# Nanobody mutations against N-(5'-phosphoribosyl)anthranilate isomerase

The target is a bacterial N-(5'-phosphoribosyl)anthranilate isomerase, an enzyme of tryptophan biosynthesis. The site spans a helix end, adjoining loops and nearby strands, mixing charged side chains with prolines and aromatic rings.

Target sequence: MTKVKICGLRTLEDVAAANVCLPDYIGFVFAEKSKRKIDRATAAQLKGKLSEEIQAVGVFVNQSIQDIVDLCNQNVIDVIQLHGEEDERFIQQLKERLPNPIIKAIPVGKTIFKQSEKADFLLFDTATVERGGSGKTFDWKLLSNEQEKPYFLAGGLTTENVTQAVSTLHPYCVDVSSGVETAGKKDQEKMKRFVKLVQEATK

Starting nanobody, 116 residues: QVQLQESGGGLVQPGGSLRLSCAASGDISRLNVMGWYRQSPGKQRELVATILDTGTTRHVYSVKGRFTISRENAKNAWYLQMNSLKPEDTGVYYCHAKKFGSGQSWGQGTQVTVSS

Folding the sequences together gives this model.
Amino acid sequence: MTKVKICGLRTLEDVAAANVCLPDYIGFVFAEKSKRKIDRATAAQLKGKLSEEIQAVGVFVNQSIQDIVDLCNQNVIDVIQLHGEEDERFIQQLKERLPNPIIKAIPVGKTIFKQSEKADFLLFDTATVERGGSGKTFDWKLLSNEQEKPYFLAGGLTTENVTQAVSTLHPYCVDVSSGVETAGKKDQEKMKRFVKLVQEATK
Amino acid sequence: QVQLQESGGGLVQPGGSLRLSCAASGDISRLNVMGWYRQSPGKQRELVATILDTGTTRHVYSVKGRFTISRENAKNAWYLQMNSLKPEDTGVYYCHAKKFGSGQSWGQGTQVTVSS
Repeated sequence: MTKVKICGLRTLEDVAAANVCLPDYIGFVFAEKSKRKIDRATAAQLKGKLSEEIQAVGVFVNQSIQDIVDLCNQNVIDVIQLHGEEDERFIQQLKERLPNPIIKAIPVGKTIFKQSEKADFLLFDTATVERGGSGKTFDWKLLSNEQEKPYFLAGGLTTENVTQAVSTLHPYCVDVSSGVETAGKKDQEKMKRFVKLVQEATK
Repeated sequence: QVQLQESGGGLVQPGGSLRLSCAASGDISRLNVMGWYRQSPGKQRELVATILDTGTTRHVYSVKGRFTISRENAKNAWYLQMNSLKPEDTGVYYCHAKKFGSGQSWGQGTQVTVSS
């Protein structure tokens, strides 16, 4: 059964919407250059209001290992998503200190060059200079038959295309950010529809 | 909260083997993380091995190749097989479980002593 991640939550209103639609995961973005960035204090407050049924993913771009360890130990996040240039050594150092699952984002352009052996999950996202969140899809045929490691499918997902993505690829999880927003804010009705479409496509 | 109980500790000579068991009071298929920590005298508790709900196993560098974590969902238990034991492995071993979004649980600990 394909799971749902809704990324880029920033406000109590976003958390309230997530608590209504109950995705499997939500994302808090800590990357400095993201328009969806939140700080640690805000993430801690939001985590305190989040349903116990939902796992919080921390999204990082080249963050220090100690910062990530602190957020995990303070239970601000449950899952680590590395969306920068973090190599296998970085991932191993985290695994020596933390039991938390690690997602490594893999940009997809015309091809998929490098994947991670040490991450617990991969996340395939459309390659851009902005490192995800562009709203465009990549050619899903690049994933068609050889993915042994469970993966998150990201990049340009919307209520218009997610049913086909799930039916074609059967990913472990689908990851959406802008595709459930209206005017740059999380839209509860789009979130509910997205979650429902994934559930229906998985049956 | 799941209640956890370790067993299988004891005294062993260097190069020997032990198998630790963690019995859980509830359904472990609902847990996200199951693991083992150890605490050597005078040191902080440290991670030893982890098994995730996906079945993925991890071992810290100091025990890789010597220790193996496994689980048995039908018995609500997980295990640490410890081979080629060294005096440095001496300590109290704790099983650990966590369900994300909720709390975590610890066993009371079982002593492992590797005599030099």

Numbering is sequential along each chain, not by an antibody scheme. Every structure here is computed, and every statement about binding is inferred from those models without measurement.

Initially, the binder's CDR2 lies against target Pro99, Pro101, Asp120 and Phe121, its framework meets target Glu96 and Leu98, and its CDR3 reaches target Gln55 and Asp78. Each step mutates the template, the best design up to that point, and is compared with it.

## Step 1: T54Y + R58A

T54Y + R58A comes out far behind in the prediction. In CDR2, Thr54 touches target Phe121, while Arg58 forms a salt bridge with target Asp120 and hydrogen bonds to the backbone of target Leu98, Pro99 and Asn100. The variant has no reliable pose. Alanine cannot supply those bonds and tyrosine may be too bulky, but their effects cannot be separated.

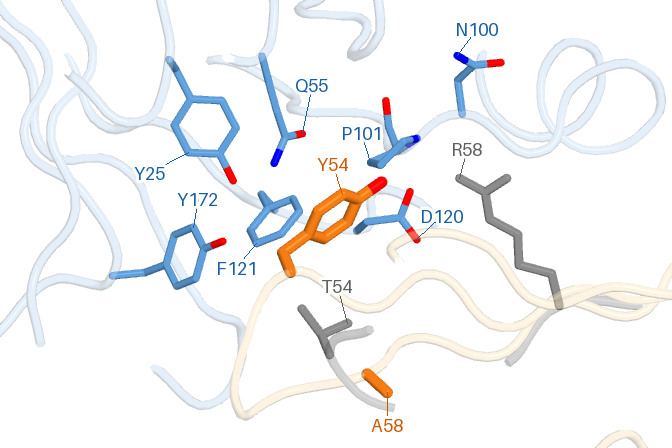
T54Y + R58A overlaid on the template's pose near target Asn100, Asp120 and Phe121, with old side chains gray, new ones orange and target residues blue. Each close-up shows one of several predicted models, with close polar atoms joined by dashes; the description keeps to bonds found in a majority of the models.

## Step 2: V33R

V33R is predicted to bind much more weakly. Val33 in CDR1 rests against target Pro99, and with arginine the model finds no dependable placement. A long, charged side chain probably suits this nonpolar contact poorly.

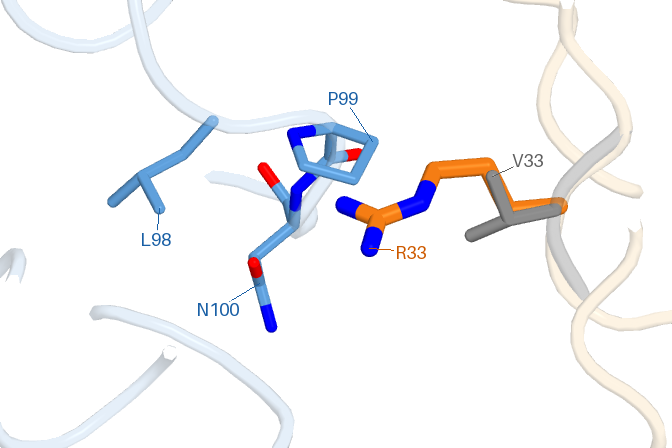
V33R overlaid on the template's pose beside target Leu98, Pro99 and Asn100.

## Step 3: R58Q + S102D

With R58Q + S102D, predicted binding falls sharply. Glutamine cannot keep the binder's salt bridge to target Asp120, and aspartate adds negative charge in CDR3 where Ser102 grazes target Glu52. Either could explain why the pose becomes uncertain.

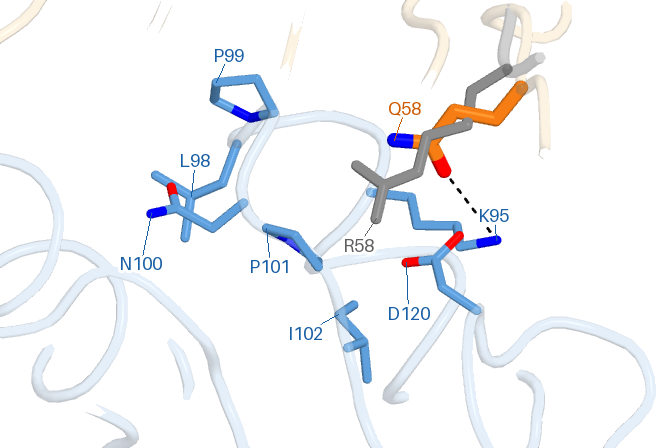
R58Q with target Lys95, Leu98 to Ile102, and Asp120.

## Step 4: F100K

F100K comes out ahead in the prediction and becomes the template. Phe100 in CDR3 lies against target Gln55, Asp78 and Pro101. Lysine keeps only the Gln55 contact and approaches the like-charged target Lys3. These contacts do not explain the gain, although a positive charge may suit the generally acidic surroundings.

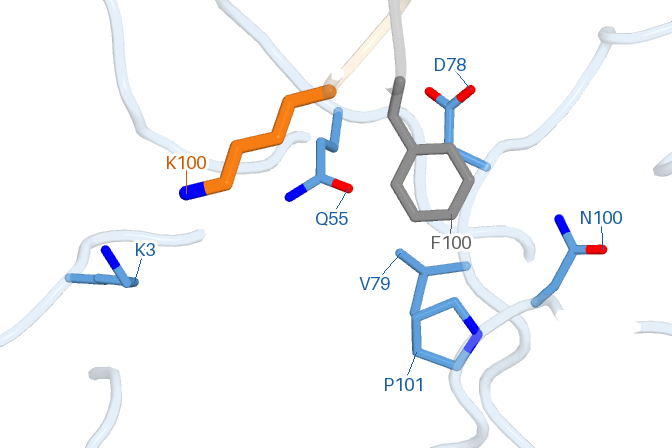
F100K with target Lys3, Gln55, Asp78 and Pro101.

## Step 5: G101Y

The prediction puts G101Y far behind. Gly101 in CDR3 skims target Lys47, Glu52, Ile54, Gln55 and Asp78, whereas tyrosine leans on target Glu52 and Glu53. Glycine may let the loop approach more closely than a large ring allows.

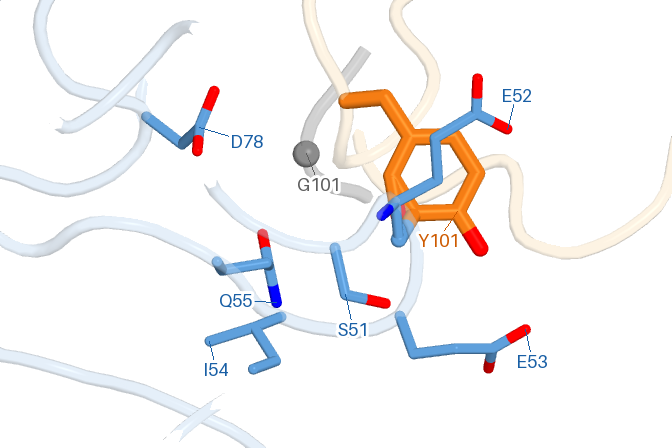
G101Y with target Glu52, Glu53, Gln55 and Asp78.

## Step 6: R30W

R30W is predicted to bind more weakly. Arg30 in CDR1 only brushes target Glu53, and tryptophan finds no lasting contact. Losing a positive charge near this acidic loop is a plausible cost.

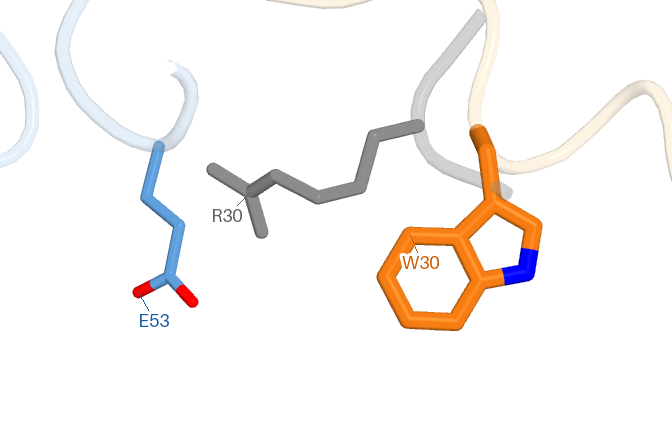
R30W beside target Glu53.

## Step 7: T56L

T56L comes out behind in the prediction. Thr56 in CDR2 scarcely reaches target Asp120. Leucine presses against it, and binder Arg58 also gains close contact there. The extra contact brings no benefit, perhaps because leucine's shape fits poorly beside the salt bridge.

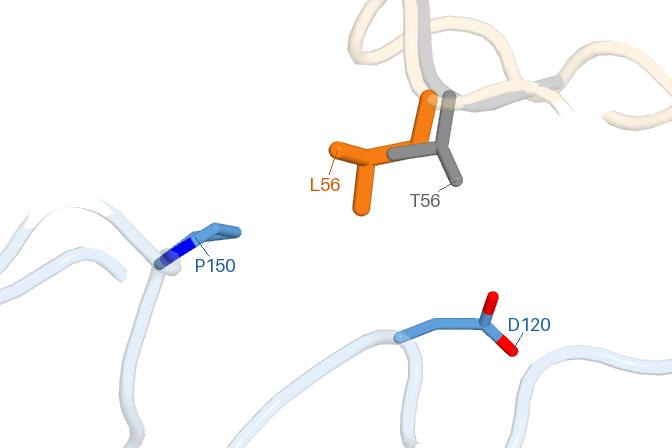
T56L with target Asp120 and Pro150.

## Step 8: T50M + S102R

Predicted binding is far weaker for T50M + S102R. Thr50 in CDR2 sits against target Pro99, and Ser102 in CDR3 lightly meets target Glu52, Asn75 and Asp78. The variant cannot be placed with confidence. Arginine would seem to complement those acids, but either larger side chain could crowd the interface.

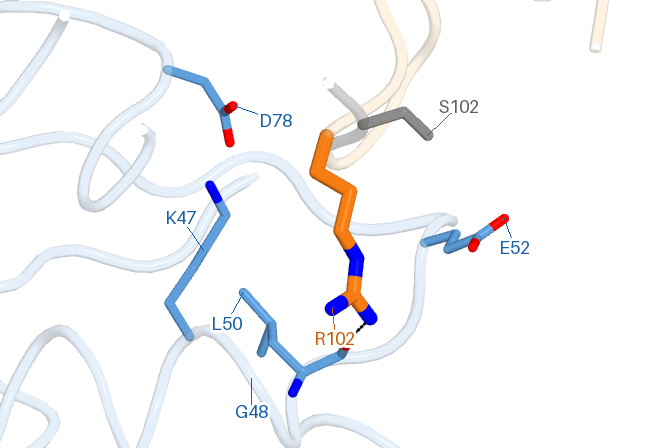
S102R with target Lys47, Glu52 and Asp78.

## Step 9: L52G

L52G drops far behind in the prediction. Leu52 in CDR2 contacts target Pro101 and Asp120, and without its side chain no convincing pose emerges. Its nonpolar bulk probably helps seat the loop.

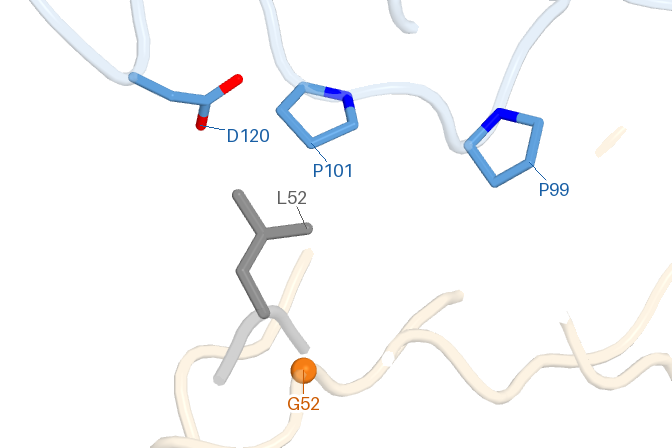
L52G with target Pro99, Pro101 and Asp120.

## Step 10: R58W + K98N

R58W + K98N is predicted to bind far more weakly. Tryptophan cannot reproduce the polar network of binder Arg58. In CDR3, Lys98 has a hydrogen bond to target Asn75 and a salt bridge to target Asp78, and asparagine removes its charge. The pose is unresolved, and neither mutation can be singled out.

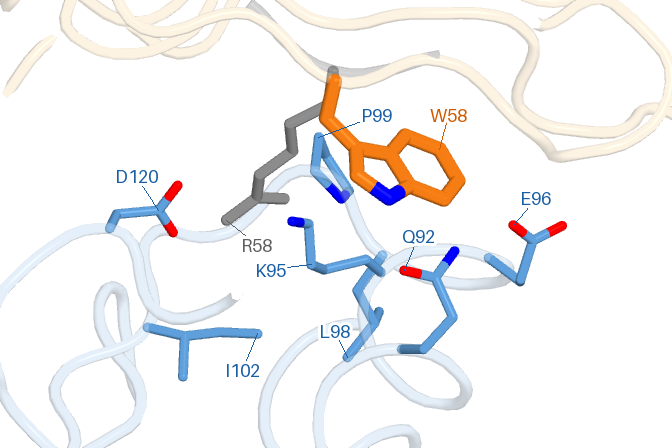
R58W overlaid on the template's pose near target Lys95, Leu98, Pro99 and Asp120.

## Step 11: T50I

T50I also lands far behind in the prediction. Binder Thr50 touches target Pro99, so isoleucine looks chemically reasonable, yet it yields no trustworthy pose. The position may have little spare room or need its hydroxyl, and both readings fit the methionine variant too.

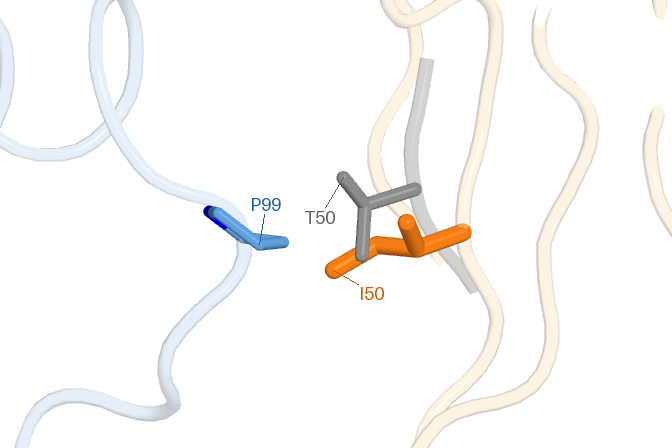
T50I beside target Pro99.

## Step 12: N32T + T54V

N32T + T54V is predicted to bind more tightly, and both mutations enter the template. In CDR1, Asn32 hydrogen bonds to target Gln55, which threonine only grazes. In CDR2, Val54 keeps the contact with target Phe121 and adds target Tyr172. Valine resembles threonine in shape but is nonpolar, which plausibly suits these rings.

Elsewhere, binder Arg30 and the backbone of binder Gly101 gain hydrogen bonds to the backbone of target Glu52, while binder Lys98 loses its bonds to target Asn75 and Asp78. The credit belongs to the pair.

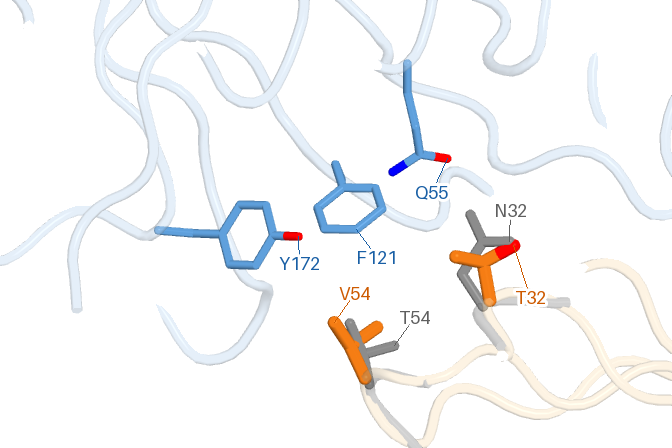
N32T + T54V with target Gln55, Phe121 and Tyr172.

## Step 13: R58K + K100Y

R58K + K100Y comes out far behind in the prediction. Lysine preserves the charge of binder Arg58 but lacks the guanidinium group that bonds to the target backbone. Tyrosine returns a ring to CDR3, where Lys100 meets target Gln55. Either may contribute to the loss of a reliable pose.

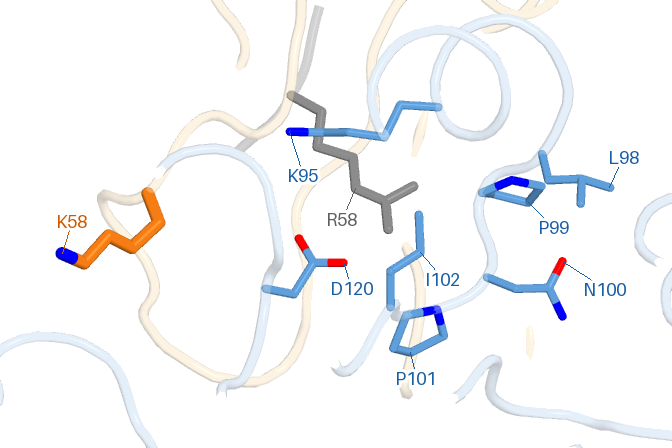
R58K overlaid on the template's pose near target Lys95, Pro99, Asn100 and Asp120.

## Step 14: T56I + N58 substitution R58N

T56I + R58N moves ahead in the prediction and becomes the template. Where binder Thr56 hardly meets target Asp120, isoleucine contacts both Asp120 and Pro150. Binder Asn58 gives up arginine's salt bridge and backbone bonds, and instead hydrogen bonds to target Lys95 and Asp120. Its neutral amide can both accept and donate, plausibly suiting these opposite charges while removing repulsion from Lys95.

Binder Arg30 gains a salt bridge to target Glu52, and binder Ser102 gains a hydrogen bond to target Lys47 and contact with target Asn75. Binder Leu47 and Lys100 lose their close contacts with target Pro99 and Gln55, respectively. Neither mutation is tested alone.

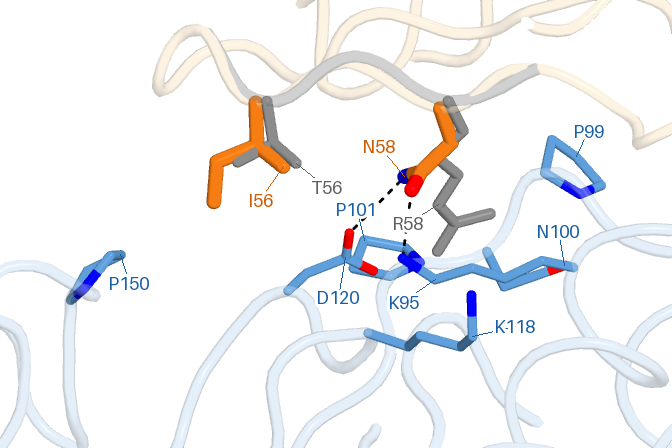
T56I + R58N with target Lys95, Asp120 and Pro150.

## Step 15: L52N + N58D

L52N + N58D is predicted to bind much more weakly, with no settled pose. Asparagine replaces the nonpolar contact of binder Leu52 with target Pro101. Aspartate at binder position 58 could attract target Lys95, but would face the like charge of target Asp120. Either change may be responsible.

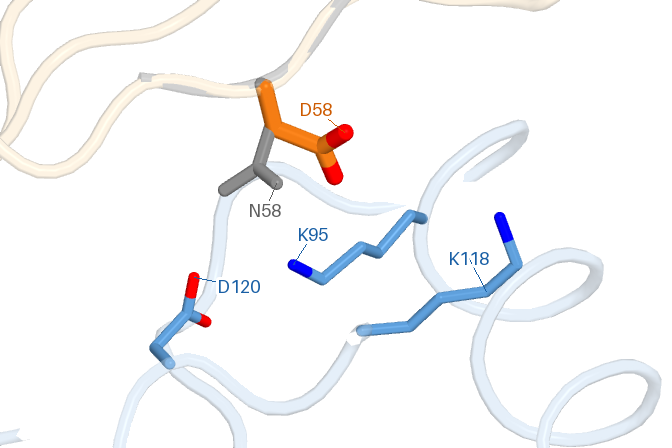
N58D overlaid on the template's pose near target Lys95, Lys118 and Asp120.

## Step 16: N58R + K100F

N58R + K100F, which restores two starting residues, falls far behind in the prediction. Binder Arg58 recovers its backbone bonds and salt bridge to target Asp120, but again sits near target Lys95. Binder Phe100 lies against target Glu53 and Gln55, which lysine only brushes. Meanwhile, binder Arg30 loses its bonds to target Glu52, and binder Ser102 loses contact with target Asn75. These losses may outweigh the restored contacts. The template stays.

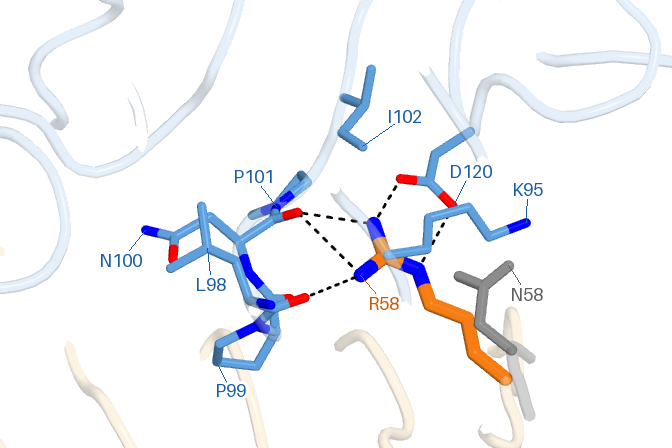
N58R with target Lys95, Leu98 to Ile102, and Asp120.

## The final design

The best design, from step 14, carries N32T + T54V + T56I + R58N + F100K. It is predicted to bind far more tightly than the start, with a confidently modelled interface.

Final sequence: QVQLQESGGGLVQPGGSLRLSCAASGDISRLTVMGWYRQSPGKQRELVATILDVGITNHVYSVKGRFTISRENAKNAWYLQMNSLKPEDTGVYYCHAKKKGSGQSWGQGTQVTVSS

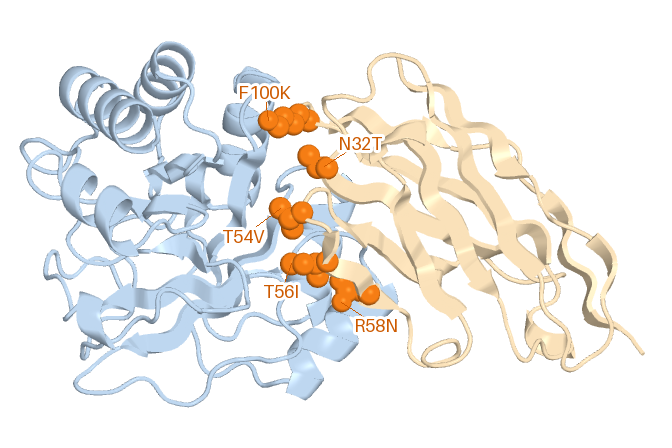
The final complex, with the target pale blue, the binder pale orange and side chains that differ from the start as orange spheres.

## What this target wants

Against target Pro99 and Pro101, the predictions favor keeping binder Val33, Thr50 and Leu52. They also favor compact, nonpolar Val54 against target Phe121 and Tyr172, and Ile56 toward target Pro150, together with neutral Asn58 between target Lys95 and Asp120. These three arrive in paired mutations, so their individual value is uncertain. Binder Leu47, Val60 and Tyr61 contact target Leu98 and Glu96 throughout the comparison of start and finish, but are untested.

Near the acidic target loop at Glu52 and Glu53, the models prefer binder Arg30, lysine over phenylalanine at binder position 100, and tiny Gly101. Binder Ser102 supplies a hydrogen bond to target Lys47.

The predictions argue against arginine at binder position 33, larger residues at 50, stripping the side chain from 52, and aromatic rings at 30, 100 or 101. Added contacts alone are a poor guide, since several variants gain them and still come out behind.